A binder for this site on a TIGR04255 family protein from Betaproteobacteria has a mixed surface to satisfy. The site is mostly β-strand, and its methionines, valines and isoleucines lie among glutamines and charged side chains. The chemical problem is to cover the greasy parts without burying polar groups that are left with no partner.

The target sequence is: MQKKTIKFQAVLFGTFNFPADPDTTFKLMTIFAPLGFMPQVMNVQDPIAGLTSQRLGLTKGSEMQIQFSPDRIDFTAPMPSMDIDIFLNDVVDYVGKLERGSLQFNRVALVIDALFEELSQTESEALRGKLLPQSGINSVEWVARWVTPLSIHNEQYNACFEAVTATGLMMIINGRMHPLSGIKTMHDVSTTPSNTAHRFNVDNLQETLYGISKIILDRDNIF

The starting binder is a nanobody: QVQLVESGGGLVQAGDSLTLSCAASGRLPSRENMGWFRQHPGKEREFVASISLSEGNKYYADSVKGRFTISRDDVKNMVYLQMNSLKPEDTAVYYCAAFWFPFGFPSSSFPDYWGQGTQVTVSS

Structure prediction before any mutation:
Amino acid sequence: MQKKTIKFQAVLFGTFNFPADPDTTFKLMTIFAPLGFMPQVMNVQDPIAGLTSQRLGLTKGSEMQIQFSPDRIDFTAPMPSMDIDIFLNDVVDYVGKLERGSLQFNRVALVIDALFEELSQTESEALRGKLLPQSGINSVEWVARWVTPLSIHNEQYNACFEAVTATGLMMIINGRMHPLSGIKTMHDVSTTPSNTAHRFNVDNLQETLYGISKIILDRDNIF
Amino acid sequence: QVQLVESGGGLVQAGDSLTLSCAASGRLPSRENMGWFRQHPGKEREFVASISLSEGNKYYADSVKGRFTISRDDVKNMVYLQMNSLKPEDTAVYYCAAFWFPFGFPSSSFPDYWGQGTQVTVSS
Repeated sequence: MQKKTIKFQAVLFGTFNFPADPDTTFKLMTIFAPLGFMPQVMNVQDPIAGLTSQRLGLTKGSEMQIQFSPDRIDFTAPMPSMDIDIFLNDVVDYVGKLERGSLQFNRVALVIDALFEELSQTESEALRGKLLPQSGINSVEWVARWVTPLSIHNEQYNACFEAVTATGLMMIINGRMHPLSGIKTMHDVSTTPSNTAHRFNVDNLQETLYGISKIILDRDNIF
Repeated sequence: QVQLVESGGGLVQAGDSLTLSCAASGRLPSRENMGWFRQHPGKEREFVASISLSEGNKYYADSVKGRFTISRDDVKNMVYLQMNSLKPEDTAVYYCAAFWFPFGFPSSSFPDYWGQGTQVTVSS
């Protein structure tokens, strides 16, 4: 049974002002182009108001994406070649470069996806048996999902876990689709939305993300 | 078994309209977006349009903005792409996808749900 990490993602929630205009793009590229980032722009239509606007993103090859919205900033490493500690250090570094490290935000999330590849039928059945109640029904597709509240240093979190048979998932490599097999897992651990205080900043972000990452890794030990 | 199945592709003339449909068979896990990508001969797959499953925001590439409309039927797990004022430049294989990224940019190295594709050919 082979575990492969397929995504790291950190999300900051708050109120942000990084519009896709020339001035904002120029300021960000002065900082991020030396690190290998290129800008991208996306058209967005609001389903209620019908208004179209543009959102800015930064992409460093296939290694890292930063996506800006009015209410969130996403840092995503698809198919990461680095370990979690390096990813988290990079995120903290990038947040320190945004608005000269002055950002304040009210929620933080960390998402880690993995794929358990090349499972024998016995291995797949054993993994299912750890995650789902016995039913007496032989199933070839299944999903397990739960959300657990938890506290880390007086901060409240929702820890979401999901495992699903990977049937139907595809990966694109060199422009070609590659079907996947096995079990895909997701951990999504976020501060609860009930606390709206803008209490997070670059000075406490590393400790926050590291604490979350340890919880995810400890919960993964059952595999 | 989860599959995304496209339908509605075909051969049309420039200026015509065409509607693509995408049906999910089975239960999709937590994904924020469904939408459409296309691949022109000899080129990389490019984003066309998507809809956020949680917020309903619709995202469009510049090349289709104002001509294409994405919509969703939540009950049926269906997503539609209404393509109006078709041009020969719209000729491509169109792929349905279900993916997480809020701007509809699954990277070529990220696993998501993909359909097998449907050919759209627009003759002059």

Residues are numbered sequentially along each chain, not by an antibody scheme. Every structure and every effect on binding here is computed rather than measured. Each variant is built on the best design so far, called the parent sequence.

Introduced into the parent sequence, F103->G produces a large predicted loss in binding. F103, in CDR3, rests against target M42 and Q67. Glycine removes the ring and frees the backbone, and either could explain why the variant has no reliable placement on the target. Phenylalanine stays.

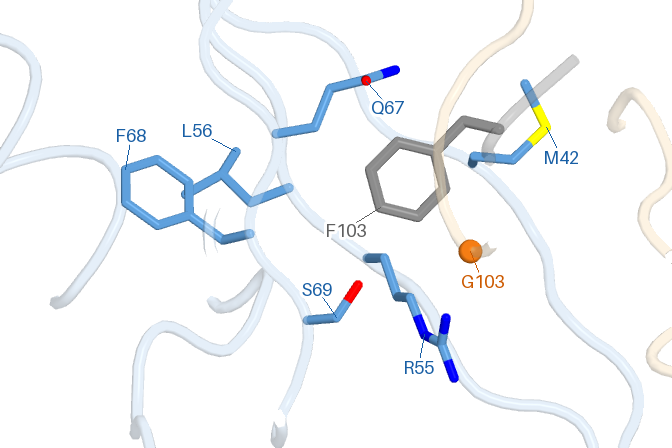
F103->G laid onto the parent's pose near target M42, R55 and Q67, with the old side chain gray, the new residue orange and the target's residues blue. In every panel, a dashed line is a polar contact in that particular model; the discussion ignores those that don't recur across predictions.

After Y59->L, the binder likely binds much more loosely. This CDR2 tyrosine covers target M42 and V44, and with leucine the predicted complex becomes uncertain. Hydrophobicity alone seems insufficient for this patch, which may need the breadth of a ring. The parent is unchanged.

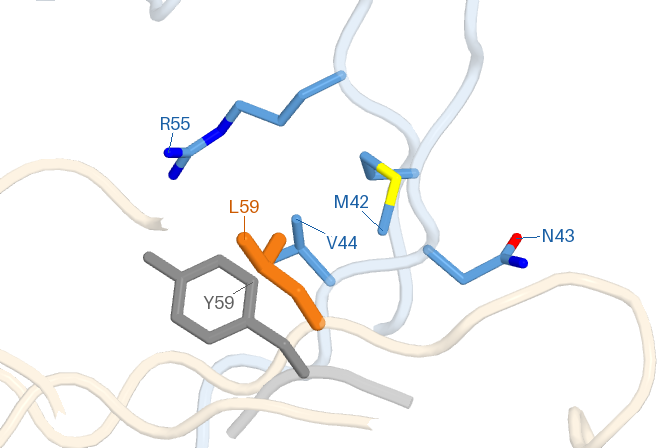
Y59->L beside target M42, N43 and V44.

If F101->Q and Y113->S are introduced together, the predicted verdict is severe impairment. In the parent's CDR3, F101 meets target T76, while Y113 lies against target G168 and L169. Trading both rings for smaller polar groups plausibly costs buried surface, but their shares cannot be separated, and neither substitution is kept.

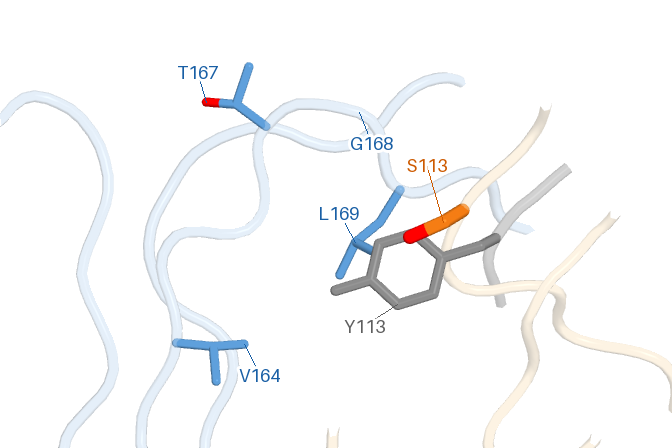
Y113->S near target T167, G168 and L169.

Pairing W100->Y with F110->W produces a steep loss in modelled binding. Within CDR3, W100 contacts target Q9, and F110 contacts target K7 and P78. Both positions remain aromatic, yet no convincing complex forms, which suggests that ring size or shape matters at one or both. The pair is dropped.

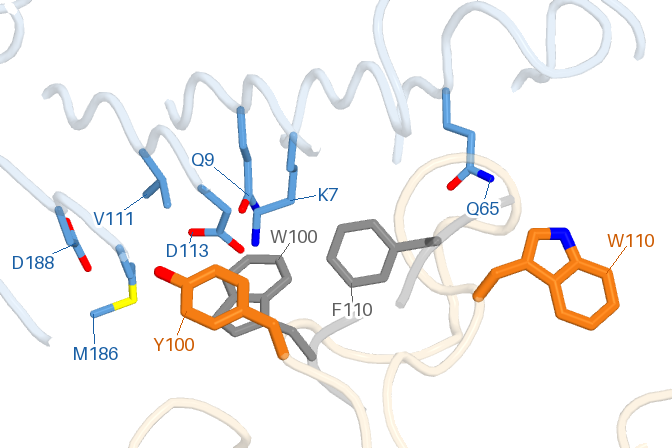
W100->Y and F110->W laid onto the parent's pose, with target K7, Q9 and Q65.

After Y59->T, the binder likely holds the target far more weakly. Threonine retains a hydroxyl but is probably too short to cover target M42 and V44. As with leucine, the missing ring is the simplest explanation, and Y59 remains.

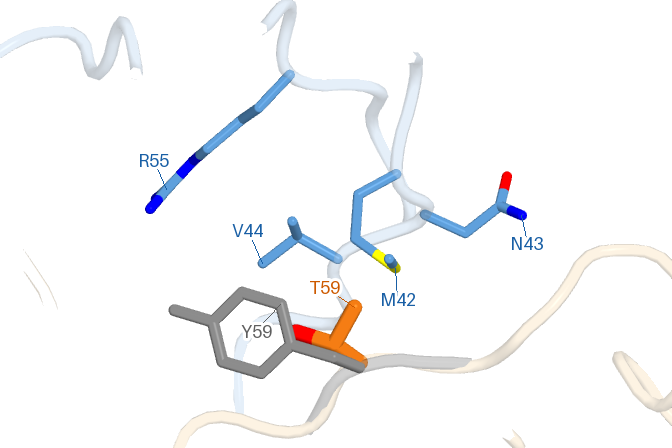
Y59->T overlaid on the parent's pose beside target M42, N43 and V44.

With S108->D, the computed verdict is a major impairment. S108, in CDR3, only grazes target I172, so there is little contact to lose. The trouble may instead be the cost of bringing a carboxylate next to a hydrophobic side chain. Aspartate is not carried forward.

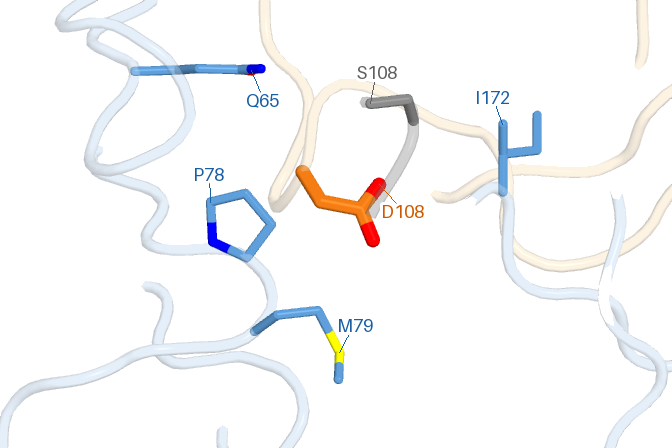
S108->D laid onto the parent's pose near target P78, M79 and I172.

Introduced together, P29->A and Y113->H produce a large predicted drop in binding. P29 in CDR1 brushes target E162 and may stiffen its own loop, while histidine offers target G168 and L169 a smaller, more polar ring than tyrosine. Either change could be responsible, and both are discarded.

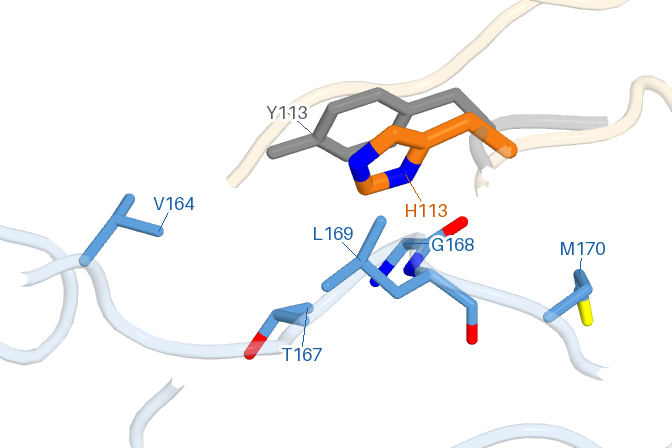
Y113->H overlaid on the parent's pose, with target G168, L169 and M170.

After F105->M, binding is likely much looser. F105, in CDR3, makes only glancing contact with target Q65, so its contacts do not explain a loss this large. The parent keeps its phenylalanine.

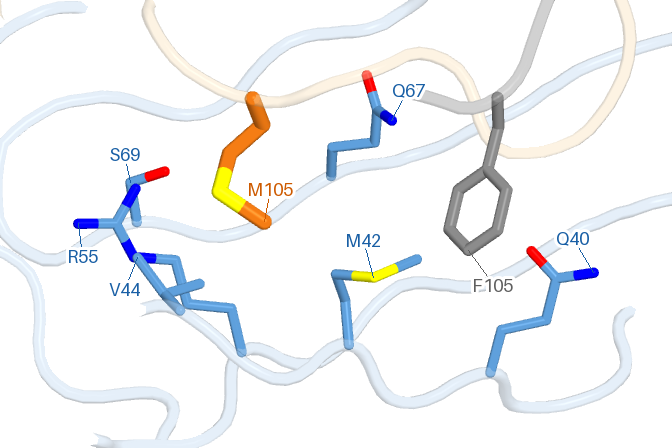
F105->M laid onto the parent's pose near target Q40, M42 and Q67.

If R31->F is introduced, the prediction is a sharp impairment. R31, in CDR1, sits near the positive charges of target K7 and K184, so removing its charge might seem helpful. Yet the variant finds no dependable binding position, a result those contacts do not account for. Arginine stays.

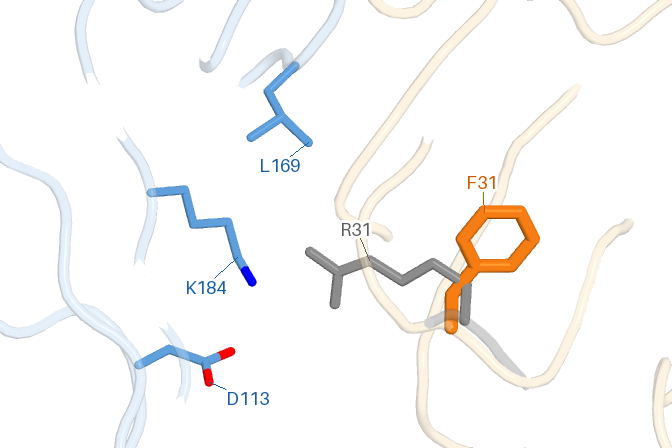
R31->F overlaid on the parent's pose near target D113, L169 and K184.

Placed in the parent sequence, P111->V produces a heavy loss in predicted binding. This CDR3 proline nestles against target I6 and L180. Valine is also hydrophobic, so what goes missing is probably the compact ring or the restraint it puts on the backbone. The substitution is set aside.

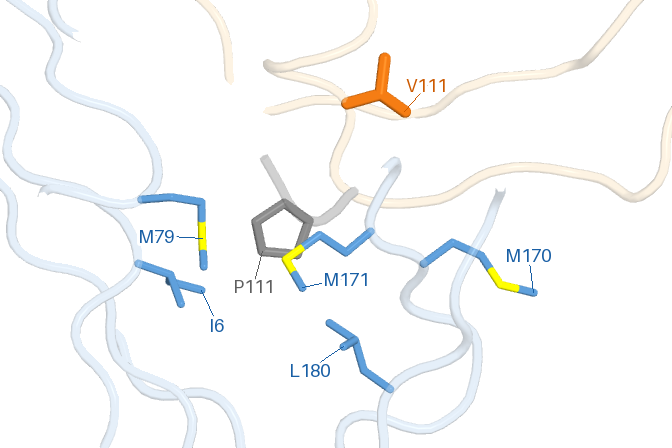
P111->V laid onto the parent's pose among target I6, M171 and L180.

After F103->Y, the binder likely binds far less tightly. Adding just a hydroxyl to the ring beside target M42 and Q67 is enough to leave the complex in doubt. Taken with the glycine result, this suggests a snug site that needs filling but cannot accommodate a polar tip. F103 is retained.

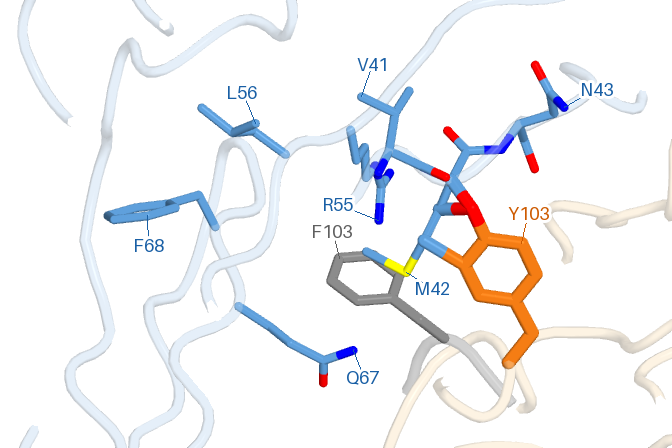
F103->Y beside target M42, R55 and Q67.

If S108->L and S109->T are introduced, the predicted verdict is improvement. In the parent, binder S109 forms a backbone-to-backbone hydrogen bond with target I172. In the variant, L108 takes over that bond, and T109 only skims target M79, M171 and I172. Elsewhere in CDR3, F101 gains contact with target Q65 and P78, and F105 gains a backbone hydrogen bond to target Q65.

Leucine plausibly suits these nonpolar surroundings in a way aspartate does not, though neither substitution is tested alone. Both enter the parent sequence.

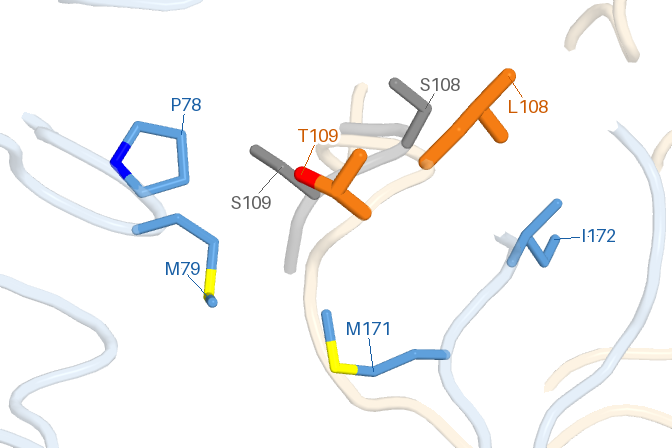
S108->L and S109->T beside target P78, M79, M171 and I172.

Introduced into this new parent, E32->F and Y59->A produce a large loss in computed binding. E32, in CDR1, has no consistent contact with the target, while alanine strips away the ring over target M42 and V44. That fits the earlier Y59 results, although F32 may contribute too. Neither is adopted.

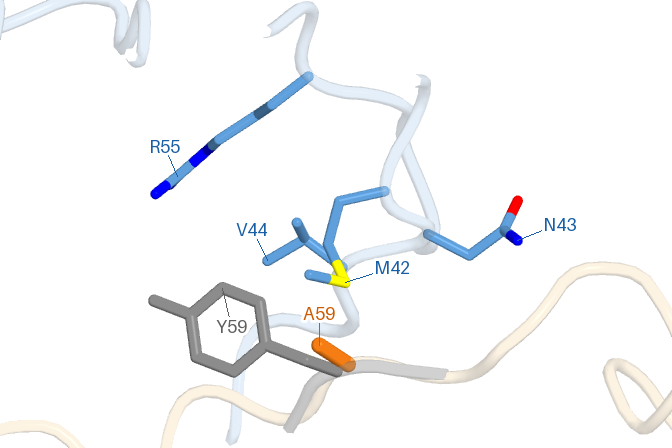
Y59->A laid onto the parent's pose near target M42, N43 and V44.

After D112->A, the binder likely binds much tighter. This CDR3 position forms a backbone-to-backbone hydrogen bond with target M170 both before and after, so the bond does not depend on aspartate. A reasonable inference is that alanine avoids the cost of pulling water off a charge beside target L169 and M170.

The interface also adjusts farther away. In CDR1, P29 now meets target K184 and S30 adds a backbone hydrogen bond to target E162, though R31 approaches the like charge of target R145. Binder F47 and W100 lose their packing against target M42 and K7, respectively, and the recently gained F105 hydrogen bond disappears. A112 joins the parent sequence.

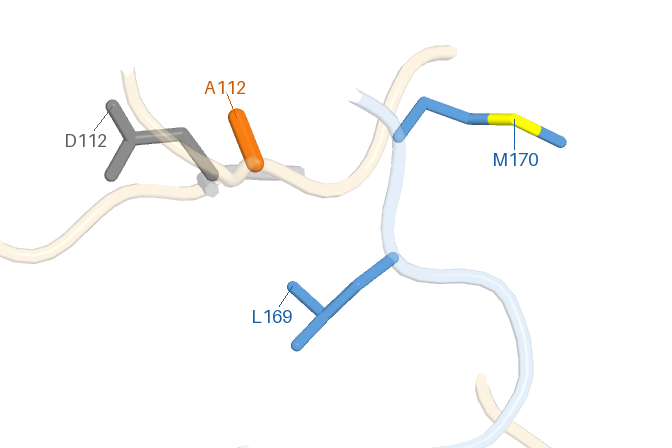
D112->A beside target L169 and M170.

With Y59->D and A112->L, the expected verdict is severe impairment. Aspartate puts a charge where the ring covered target M42 and V44, and leucine adds bulk beside the backbone bond to target M170. Given the other Y59 variants, aspartate could be enough to explain the loss, so this says little about leucine at 112. The parent stands.

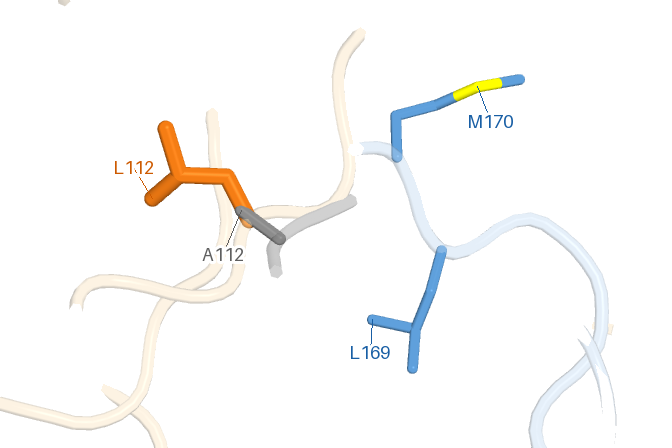
A112->L overlaid on the parent's pose beside target L169 and M170.

Introduced into the parent sequence, P102->R produces a large predicted loss in binding. In this parent, the CDR3 proline sits against target Q9 and T76. Arginine instead hydrogen-bonds to target S69 and leans on target R72, bringing its positive charge close to both R55 and R72 of the target. Binder F47 regains target M42, but binder P29 loses target K184, binder F103 loses target D74, and binder S30 loses its backbone bond to target E162. Repulsion and the loss of proline's rigidity probably outweigh the new contacts, and proline stays.

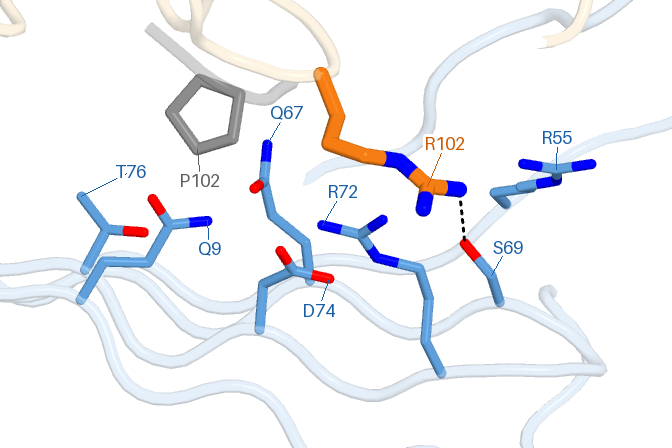
P102->R among target Q9, R55, S69, R72 and T76.

The best design overall carries S108->L, S109->T and D112->A. It has a confidently modelled interface and is predicted to bind far better than the starting nanobody.

Its sequence is: QVQLVESGGGLVQAGDSLTLSCAASGRLPSRENMGWFRQHPGKEREFVASISLSEGNKYYADSVKGRFTISRDDVKNMVYLQMNSLKPEDTAVYYCAAFWFPFGFPSLTFPAYWGQGTQVTVSS

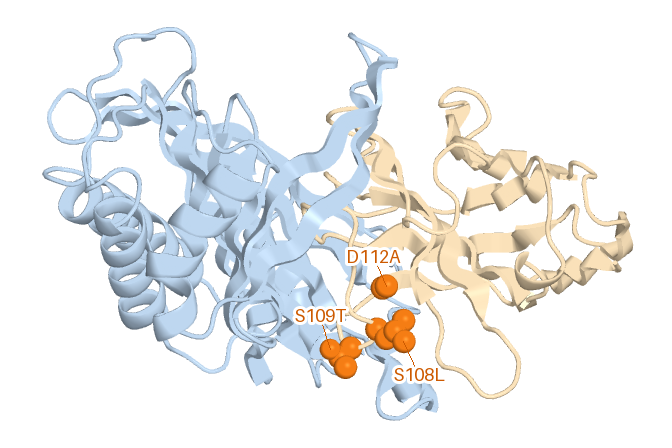
The whole final complex, with the target pale blue, the binder pale orange and the side chains that differ from the start as orange spheres.

For this target, the predictions favor a CDR3 that pairs its backbone with target M170 and I172 while presenting uncharged side chains. That means alanine at binder position 112, and leucine at 108 accompanied by threonine at 109. Between them, binder P111 fits a hydrophobic cluster of target I6, M79, L169, M171 and L180. Around target M42, the preference is for specific rings on the binder, tyrosine at 59 and phenylalanine at 103 and 105, with binder K58 and Y60 making backbone bonds to target Q45 and N43.

The predictions also favor keeping binder P102, as well as R31, which forms a salt bridge with target D188 in the final model. The binder's aromatic W100, F101, F110 and Y113 look worth preserving, although they are changed only in pairs. The things to avoid are acidic side chains beside the target's hydrophobic stretch from L169 to I172, positive charge near target R55 and R72, and the assumption that a similar side chain can stand in for a closely fitted ring.